Scientist: The target is a DUF3291 domain-containing protein from Nostocales: MFFVSSTYIQLKSPLYIPLVMFYLLRTALQVERASGKLNIRYRYMDRKYWTLSLWQDEASMKAYRNQGVHRQVMPKLSKWSSEAGFVNWYQESAKLPDWQIVEKRMQETGRRQQFGHFAG

The starting design is an 89-residue minibinder: SPVVEVELDNGTSPDETIEALLIFNIEFTKLEIERLKRLIKEVEEEEVEDEEDEEEKEALLKELKLILIGTKIILKIFKLMLKIHKANA

Predicted complex (target, then binder):
Amino acid sequence: MFFVSSTYIQLKSPLYIPLVMFYLLRTALQVERASGKLNIRYRYMDRKYWTLSLWQDEASMKAYRNQGVHRQVMPKLSKWSSEAGFVNWYQESAKLPDWQIVEKRMQETGRRQQFGHFAG
Amino acid sequence: SPVVEVELDNGTSPDETIEALLIFNIEFTKLEIERLKRLIKEVEEEEVEDEEDEEEKEALLKELKLILIGTKIILKIFKLMLKIHKANA
């Protein structure tokens, strides 16, 4: 069994893109060294920035998530994002799921948060 | 809907990661610029009948045009960063 974790954010404005890039680089360089990480994929579509990662187990993902840059970023999301979502599950396949499956999982069992007004 | 994607396999080097994410962000920023251009056009073409709605339309257009200018500057910065990164690779 393999653990899937996916997150999306929607920025309040494109003017926050440099902040996203700064933290994306830092988190990606840290996740490269994370024990138990198998694959990671990023997608931008319909104003949403998605991260999708595959792990040997949930404990490996939690060890990464609860430390380092990812921990530092989470409190700041409400300031530059209008919306965020989080979903995870176990699967038998050792391959990243298709985005359609991720979106369905997010809709059905995901945790989604609104952080305020966005300008478009 | 337009999509930008990147996948980083286990063992991707730091230099490969930086390049892939710079490219991802450049393409992402281009999509935001095109979205802003479409939104500005749609707002400009909207018919309004009273003066209060006209003032709201003008304020929205001013904001969107400023965001567009800022987003274009961001794109130029990321393109320069990619050029510098490739020159140092």
């Amino acid at each position: 069994m393999f653990f899937v974790s996916s997150t999306y954010i929607q920025l309040k404005s494109p003017l926050y893109i440099p902040l996203v890039m700064f933290y994306l680089l830092r988190t990606a360089l840290q996740v490269e060294r994370a024990s138990g990480k198998l694959n990671i994929r990023y997608r931008y579509m319909d104003r949403k920035y998605w991260t999708l990662s595959l792990w040997q187990d949930e404990a490996s993902m939690k060890a990464y998530r609860n430390q380092g840059v990812h921990r530092q970023v989470m409190p700041k999301l409400s300031k530059w994002s209008s919306e965020a979502g989080f979903v995870n599950w176990y699967q038998e396949s050792a391959k990243l799921p298709d985005w359609q499956i991720v979106e369905k999982r997010m809709q059905e069992t995901g945790r989604r948060q609104q952080f305020g007004h966005f300008a478009g | 809907s337009p999509v930008v994607e990147v996948e980083l396999d286990n063992g991707t080097s730091p230099d490969e990661t930086i390049e892939a994410l710079l490219i991802f962000n450049i393409e992402f920023t281009k999509l935001e610029i095109e979205r802003l251009k479409r939104l500005i056009k749609e707002v400009e073409e909207e018919e309004v009948e009273d003066e209060e709605d006209e003032e709201e339309k003008e304020a929205l257009l001013k904001e969107l045009k400023l965001i567009l200018i800022g987003t274009k500057i961001i794109l130029k910065i990321f393109k320069l960063m990619l050029k510098i990164h490739k020159a140092n690779a």

What does the site look like?

Colleague: The binder's strand pairs with a target strand through backbone hydrogen bonds to Ile40, Tyr42 and Tyr44. Its first helix covers a largely hydrophobic surface that includes target Met21, Leu24, Leu25, Leu29 and those tyrosines. Its second helix lies against target Pro14, Leu15, Ile17, Pro18 and Met21. All structures and outcomes here are computed predictions, not laboratory measurements.

Scientist: The first step is N25F, in the binder's first helix. What happens?

Colleague: It is predicted to be neutral. Asparagine touches target Met21, while phenylalanine also reaches Ile17, Val20 and Leu24. However, binder Phe24 loses target Leu24, so the new ring may partly displace existing packing. The starting sequence remains the working design.

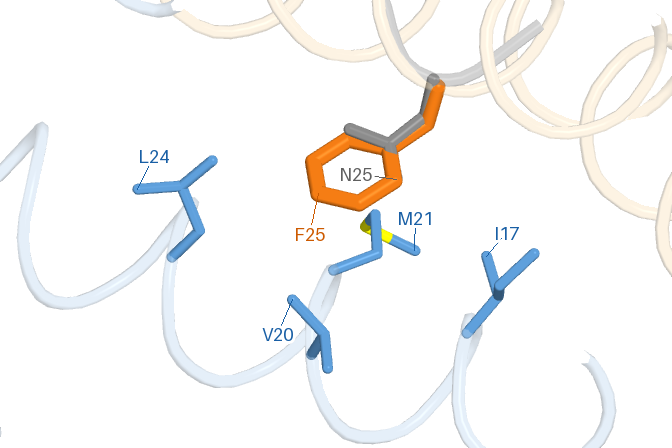
N25F beside target Ile17, Val20, Met21 and Leu24, with the old side chain gray, the new one orange and target residues blue. Only one of the repeated predictions is pictured each time, with dashes for its possible hydrogen bonds; the discussion ignores those that don't recur across predictions.

Scientist: What about I18V, in the same helix?

Colleague: Affinity is expected to stay about the same. Both side chains rest on target Leu25, so isoleucine's extra carbon seems dispensable. Neutral substitutions are not carried forward.

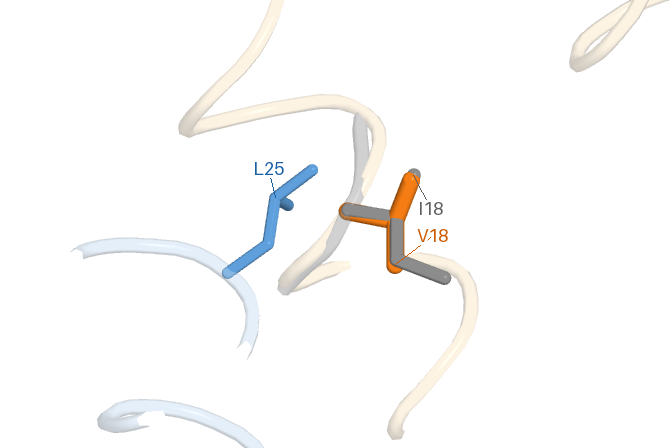
I18V beside target Leu25.

Scientist: And D9H, in the loop after the strand?

Colleague: The prediction is neutral. Aspartate hydrogen-bonds to target Asn39, whereas histidine only grazes Glu32, Lys37 and Asn39. That bond apparently contributes little.

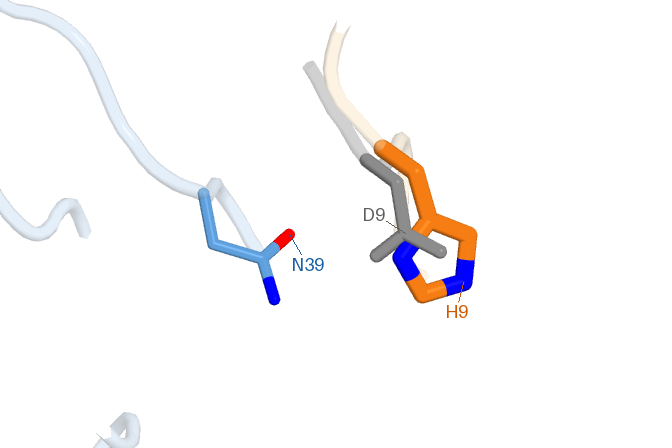
D9H beside target Asn39.

Scientist: How does V6L+L21N fare, changing both strand and first helix?

Colleague: It is predicted to be strongly deleterious and is dropped. Binder Val6 pairs with target Tyr42, and binder Leu21 nestles against target Leu24, Leu25 and Tyr42. The variant cannot be placed reliably, so its contacts are unknown. Burying a polar amide in that hydrophobic patch could be costly, but neither substitution is isolated.

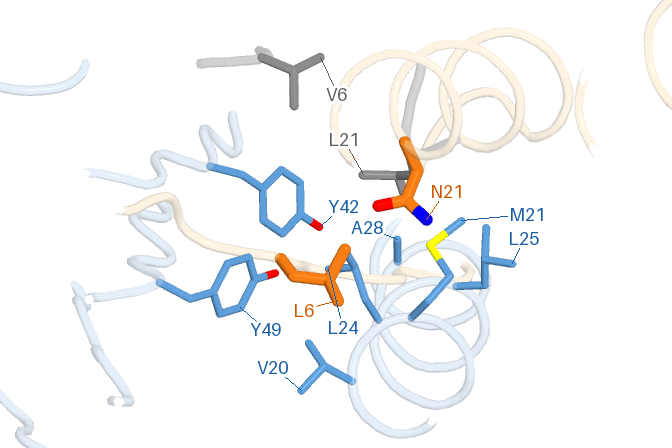
V6L+L21N laid onto the earlier design's pose, with target Val20, Met21, Leu24, Leu25, Ala28, Tyr42 and Tyr49.

Scientist: What about T17I+L22M, both in the first helix?

Colleague: This pair is expected to enhance affinity and enters the working design. Binder Ile17 keeps threonine's contact with target Leu29 and adds target Glu32, while binder Met22 touches target Met21 as leucine did. Replacing a hydroxyl with a larger hydrocarbon group plausibly covers the target helix better, though the credit belongs to the pair.

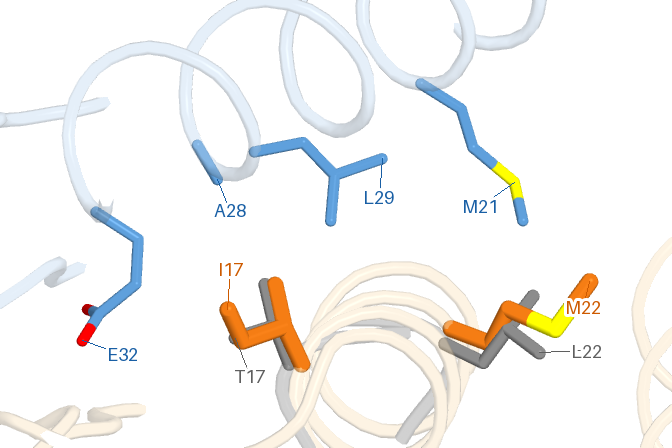
T17I+L22M with target Met21, Ala28, Leu29 and Glu32.

Scientist: And L31R, farther along that helix?

Colleague: It is expected to reduce affinity, so leucine stays. Arginine still lies against target Tyr44, but binder Ser1, Asn10 and Phe28 lose contacts with target Met45, Leu38 and Ile17, respectively. A long, charged side chain may disturb how the binder sits.

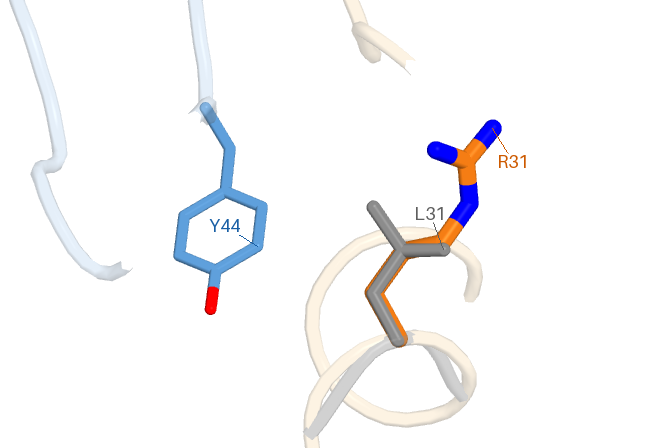
L31R beside target Tyr44.

Scientist: What does E7D+E32L do, in the strand and first helix?

Colleague: A large reduction in affinity is predicted, and the pair is discarded. The shorter Asp7 keeps the salt bridge to target Arg41 but loses the hydrogen bond to Asn39. Binder Leu32 still touches target Pro14 and Tyr44, but loses target Ile17 and the hydrogen bond to Tyr44, which its side chain cannot form. Lost polar contacts may explain this, with either substitution or both responsible.

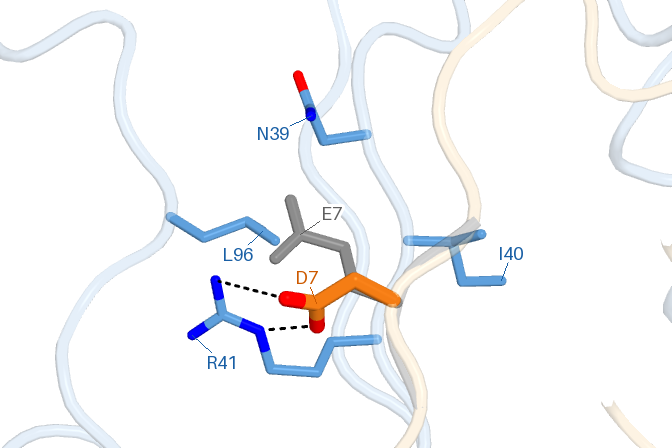
E7D with target Asn39, Ile40, Arg41 and Leu96.

Scientist: Back at binder position 31, what about L31V?

Colleague: This step is predicted to be neutral. Valine preserves the contact with target Tyr44, although binder Ser1 slips off target Met45. Arginine's problem therefore seems to be its charge or length, more than the absence of leucine.

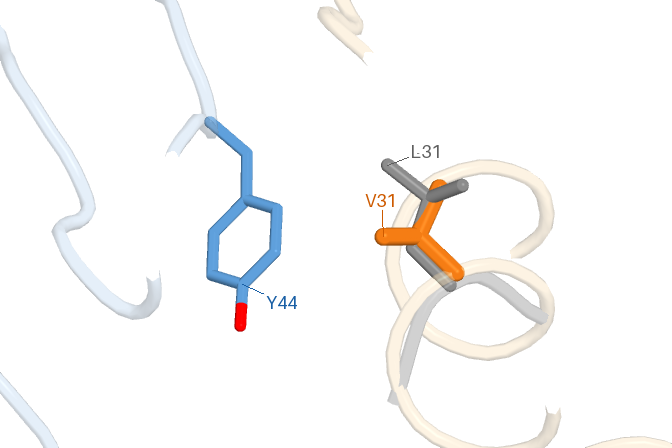
L31V beside target Tyr44.

Scientist: And F28I, one helical turn away?

Colleague: It is predicted to be beneficial and joins the working design. Phenylalanine touches target Ile17 and Tyr44, whereas isoleucine sits against Tyr44 and Tyr49. Binder Met81 now reaches target Met21, while binder Met22, Leu31 and Thr71 lose contacts. The smaller, branched side chain may let the helices settle into a better fit.

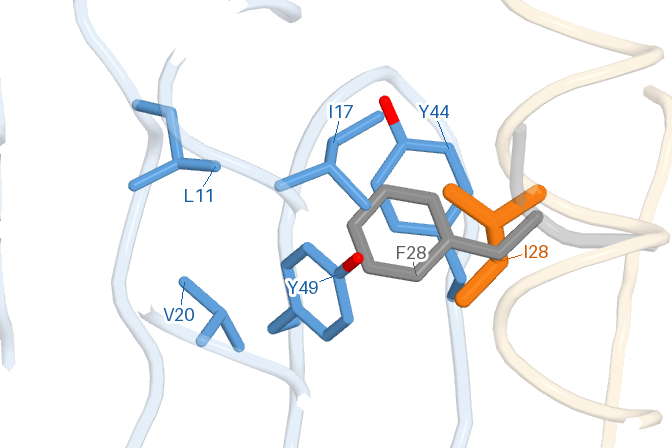
F28I with target Leu11, Ile17, Val20, Tyr44 and Tyr49.

Scientist: What about V3F+E5D, near the binder's amino terminus?

Colleague: Little change in affinity is expected. Phe3 meets target Arg43 and Met45 just as valine does, and Asp5 adds a salt bridge to Arg43, while binder Ile17 loses target Ala28. Salt bridges compete with water, which may limit the gain.

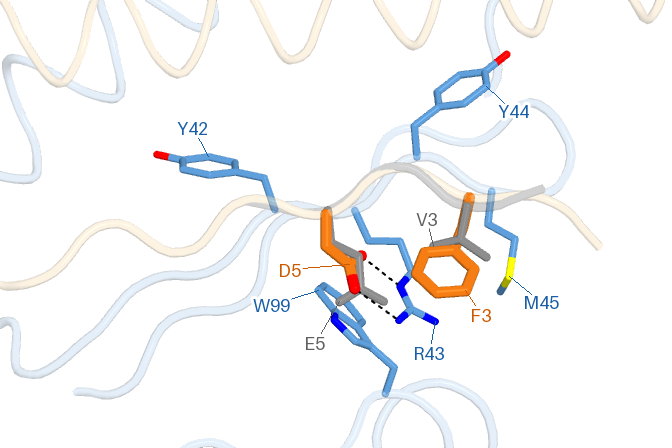
V3F+E5D with target Tyr42, Arg43, Tyr44, Met45 and Trp99.

Scientist: And L8V+L60K, in the strand and second helix?

Colleague: Together they are predicted to be neutral. Val8 retains the backbone bond to target Ile40 and the contact with Tyr42, and adds target Glu32. Binder position 60 has no consistent target contact with either side chain. Preserved strand pairing probably explains the tolerance.

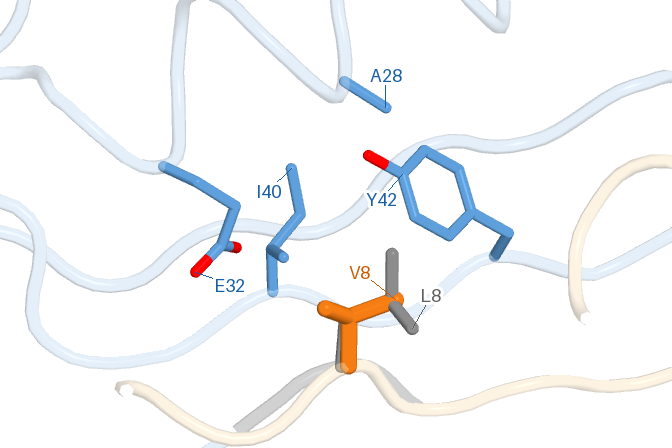
L8V with target Ala28, Glu32, Ile40 and Tyr42.

Scientist: How does F78V fare, in the second helix?

Colleague: Predicted affinity holds steady. Phenylalanine spans target Ile17, Pro18 and Met21, while valine reaches only Met21. Binder Thr71 regains target Pro14, perhaps compensating. The ring appears unnecessary here.

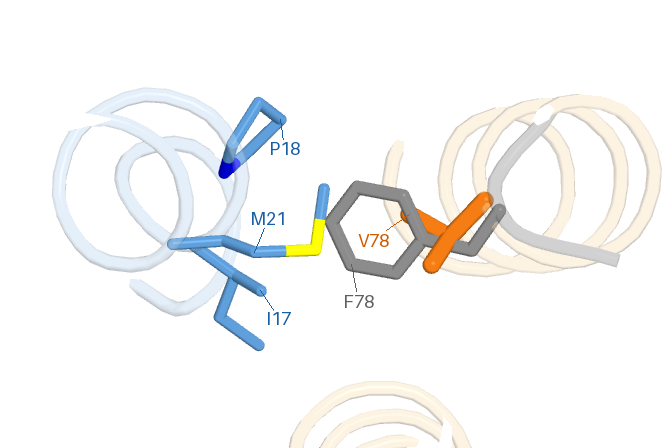
F78V with target Ile17, Pro18 and Met21.

Scientist: What about L21Y, in the first helix?

Colleague: That is predicted to be deleterious, and leucine is kept. Tyrosine retains target Leu24 and Leu25 but trades Tyr42 for target Met21. Meanwhile, binder Phe24 loses target Leu24, and binder Met81 loses target Met21. The rigid, bulky ring may crowd its neighbors.

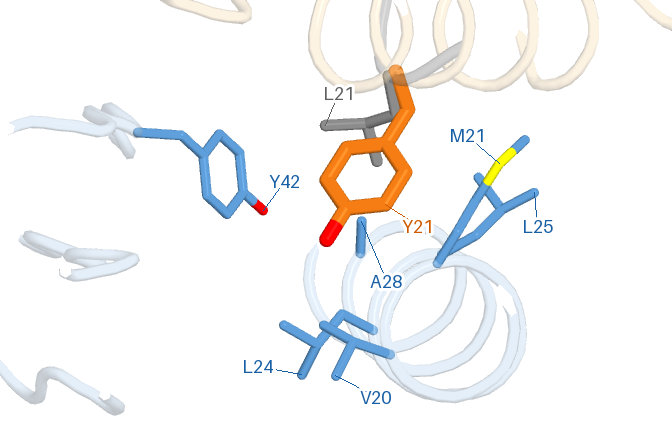
L21Y with target Val20, Met21, Leu24, Leu25, Ala28 and Tyr42.

Scientist: And I18V+F78Y, one in each helix?

Colleague: The pair is expected to reduce affinity and is set aside. Val18 still touches target Leu25. Tyr78 keeps target Pro18 and Met21 but loses target Ile17, and binder Met22 replaces Met81 against target Met21. Since I18V was neutral earlier, suspicion falls on F78Y, although the background has changed.

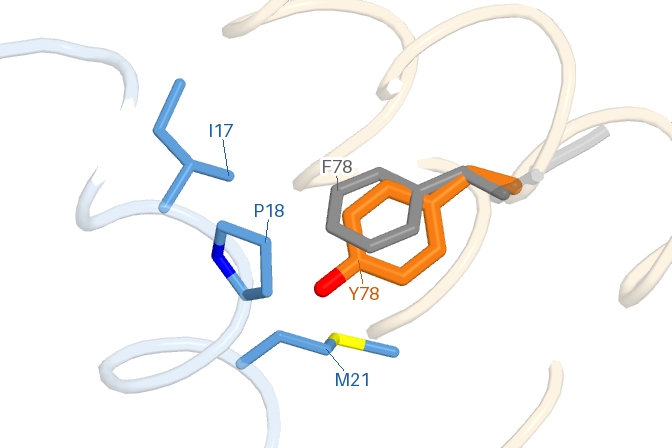
F78Y with target Ile17, Pro18 and Met21.

Scientist: What does F78Y do alone?

Colleague: It too is predicted to be deleterious, so phenylalanine stays. Contact with target Ile17 again disappears, as does binder Met81's contact with target Met21. Valine also gives up target Ile17 without penalty, so that loss is an insufficient explanation. More plausibly, the added hydroxyl fits poorly against this nonpolar surface.

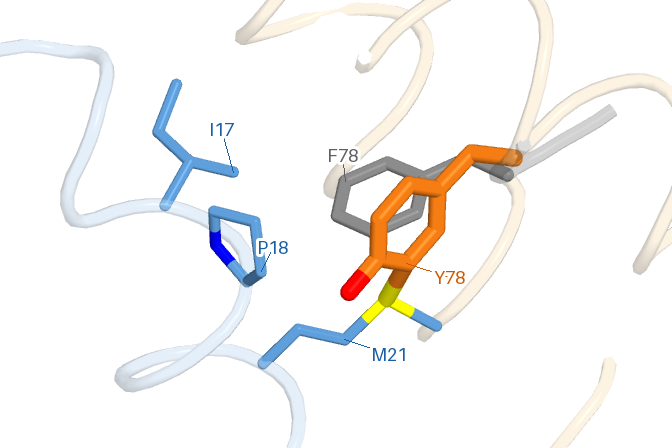
F78Y beside target Ile17, Pro18 and Met21.

Scientist: What about L8Q, in the strand?

Colleague: No appreciable change in affinity is expected. Glutamine keeps the backbone bond to target Ile40 and replaces packing against Tyr42 with hydrogen bonds to target Tyr42, Glu32 and the Ala28 backbone. These may only repay the cost of taking its amide out of water.

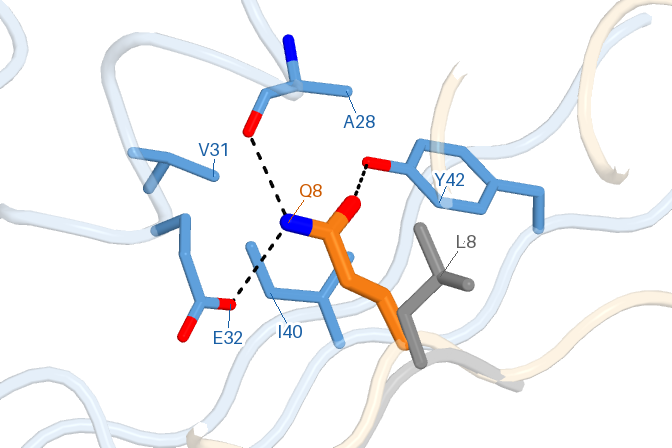
L8Q with target Ala28, Val31, Glu32, Ile40 and Tyr42.

Scientist: And L21M, in the first helix?

Colleague: This substitution is predicted to be neutral. Methionine preserves leucine's contacts with target Leu24, Leu25 and Tyr42 and adds Ala28. A flexible hydrophobic chain seems to adapt where tyrosine's ring cannot.

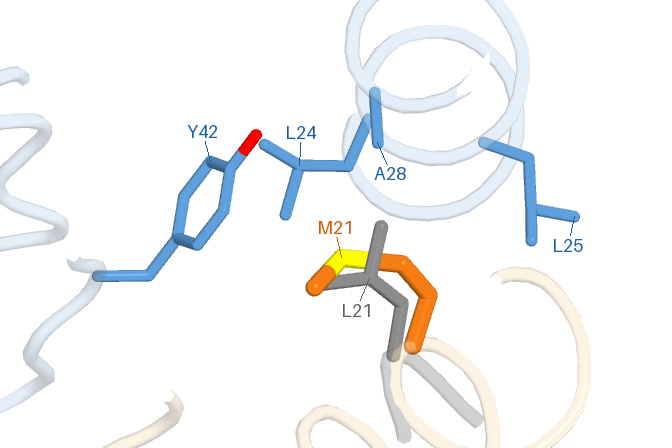
L21M with target Leu24, Leu25, Ala28 and Tyr42.

Scientist: How about E7R, reversing a charge on the strand?

Colleague: Affinity is expected to be essentially unchanged. Arginine still lies against target Arg41, but the salt bridge becomes a meeting of like charges, and the hydrogen bond to Asn39 disappears. The contacts do not explain this tolerance. It hints that E32L drove the earlier E7D+E32L penalty, without proving it.

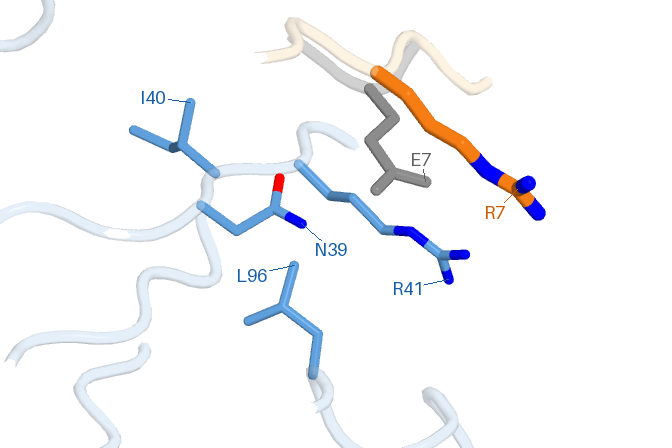
E7R with target Asn39, Ile40, Arg41 and Leu96.

Scientist: And N10D+I67V, in the loop and second helix?

Colleague: The pair is predicted to be neutral. Asp10 turns a hydrogen bond with target Lys37 into a salt bridge but sits near negatively charged target Glu32, so attraction and repulsion may cancel. Val67 keeps isoleucine's contacts with target Pro14 and Leu15.

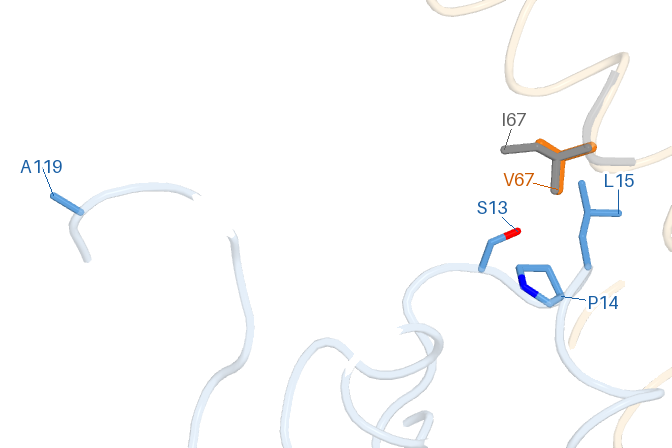
I67V with target Ser13, Pro14, Leu15 and Ala119.

Scientist: Which design is best overall?

Colleague: The working design carrying T17I+L22M+F28I, which has a confidently modelled interface and is predicted to be far better than the start: SPVVEVELDNGTSPDEIIEALMIFNIEITKLEIERLKRLIKEVEEEEVEDEEDEEEKEALLKELKLILIGTKIILKIFKLMLKIHKANA

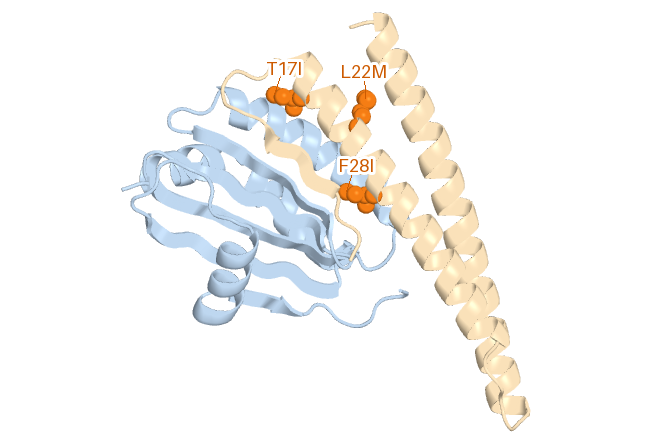
The final complex, with the target pale blue, the binder pale orange and side chains that differ from the start as orange spheres.

Scientist: So what does this target want from a binder?

Colleague: The predictions favor a paired strand beside closely fitting hydrophobic helices. Binder positions 4, 6 and 8 supply backbone bonds to target Tyr44, Tyr42 and Ile40. Side chains at binder positions 3, 5 and 8 tolerate change, and added polar contacts there bring no clear gain.

On the first helix, they favor isoleucine at 28, against target Tyr44 and Tyr49, and isoleucine at 17 together with methionine at 22. Binder position 21 suits leucine or methionine. Binder Phe24 packs broadly across the site but is never varied. Binder Glu32, which in the final model hydrogen-bonds to target Tyr44 and forms a salt bridge with Arg47, is worth keeping, though the evidence is indirect. On the second helix, position 78 accepts phenylalanine or valine.

The predictions argue against tyrosine at binder positions 21 and 78, arginine at 31, and the combinations V6L+L21N and E7D+E32L. On this hydrophobic surface, they favor nonpolar side chains of suitable shape over added bulk.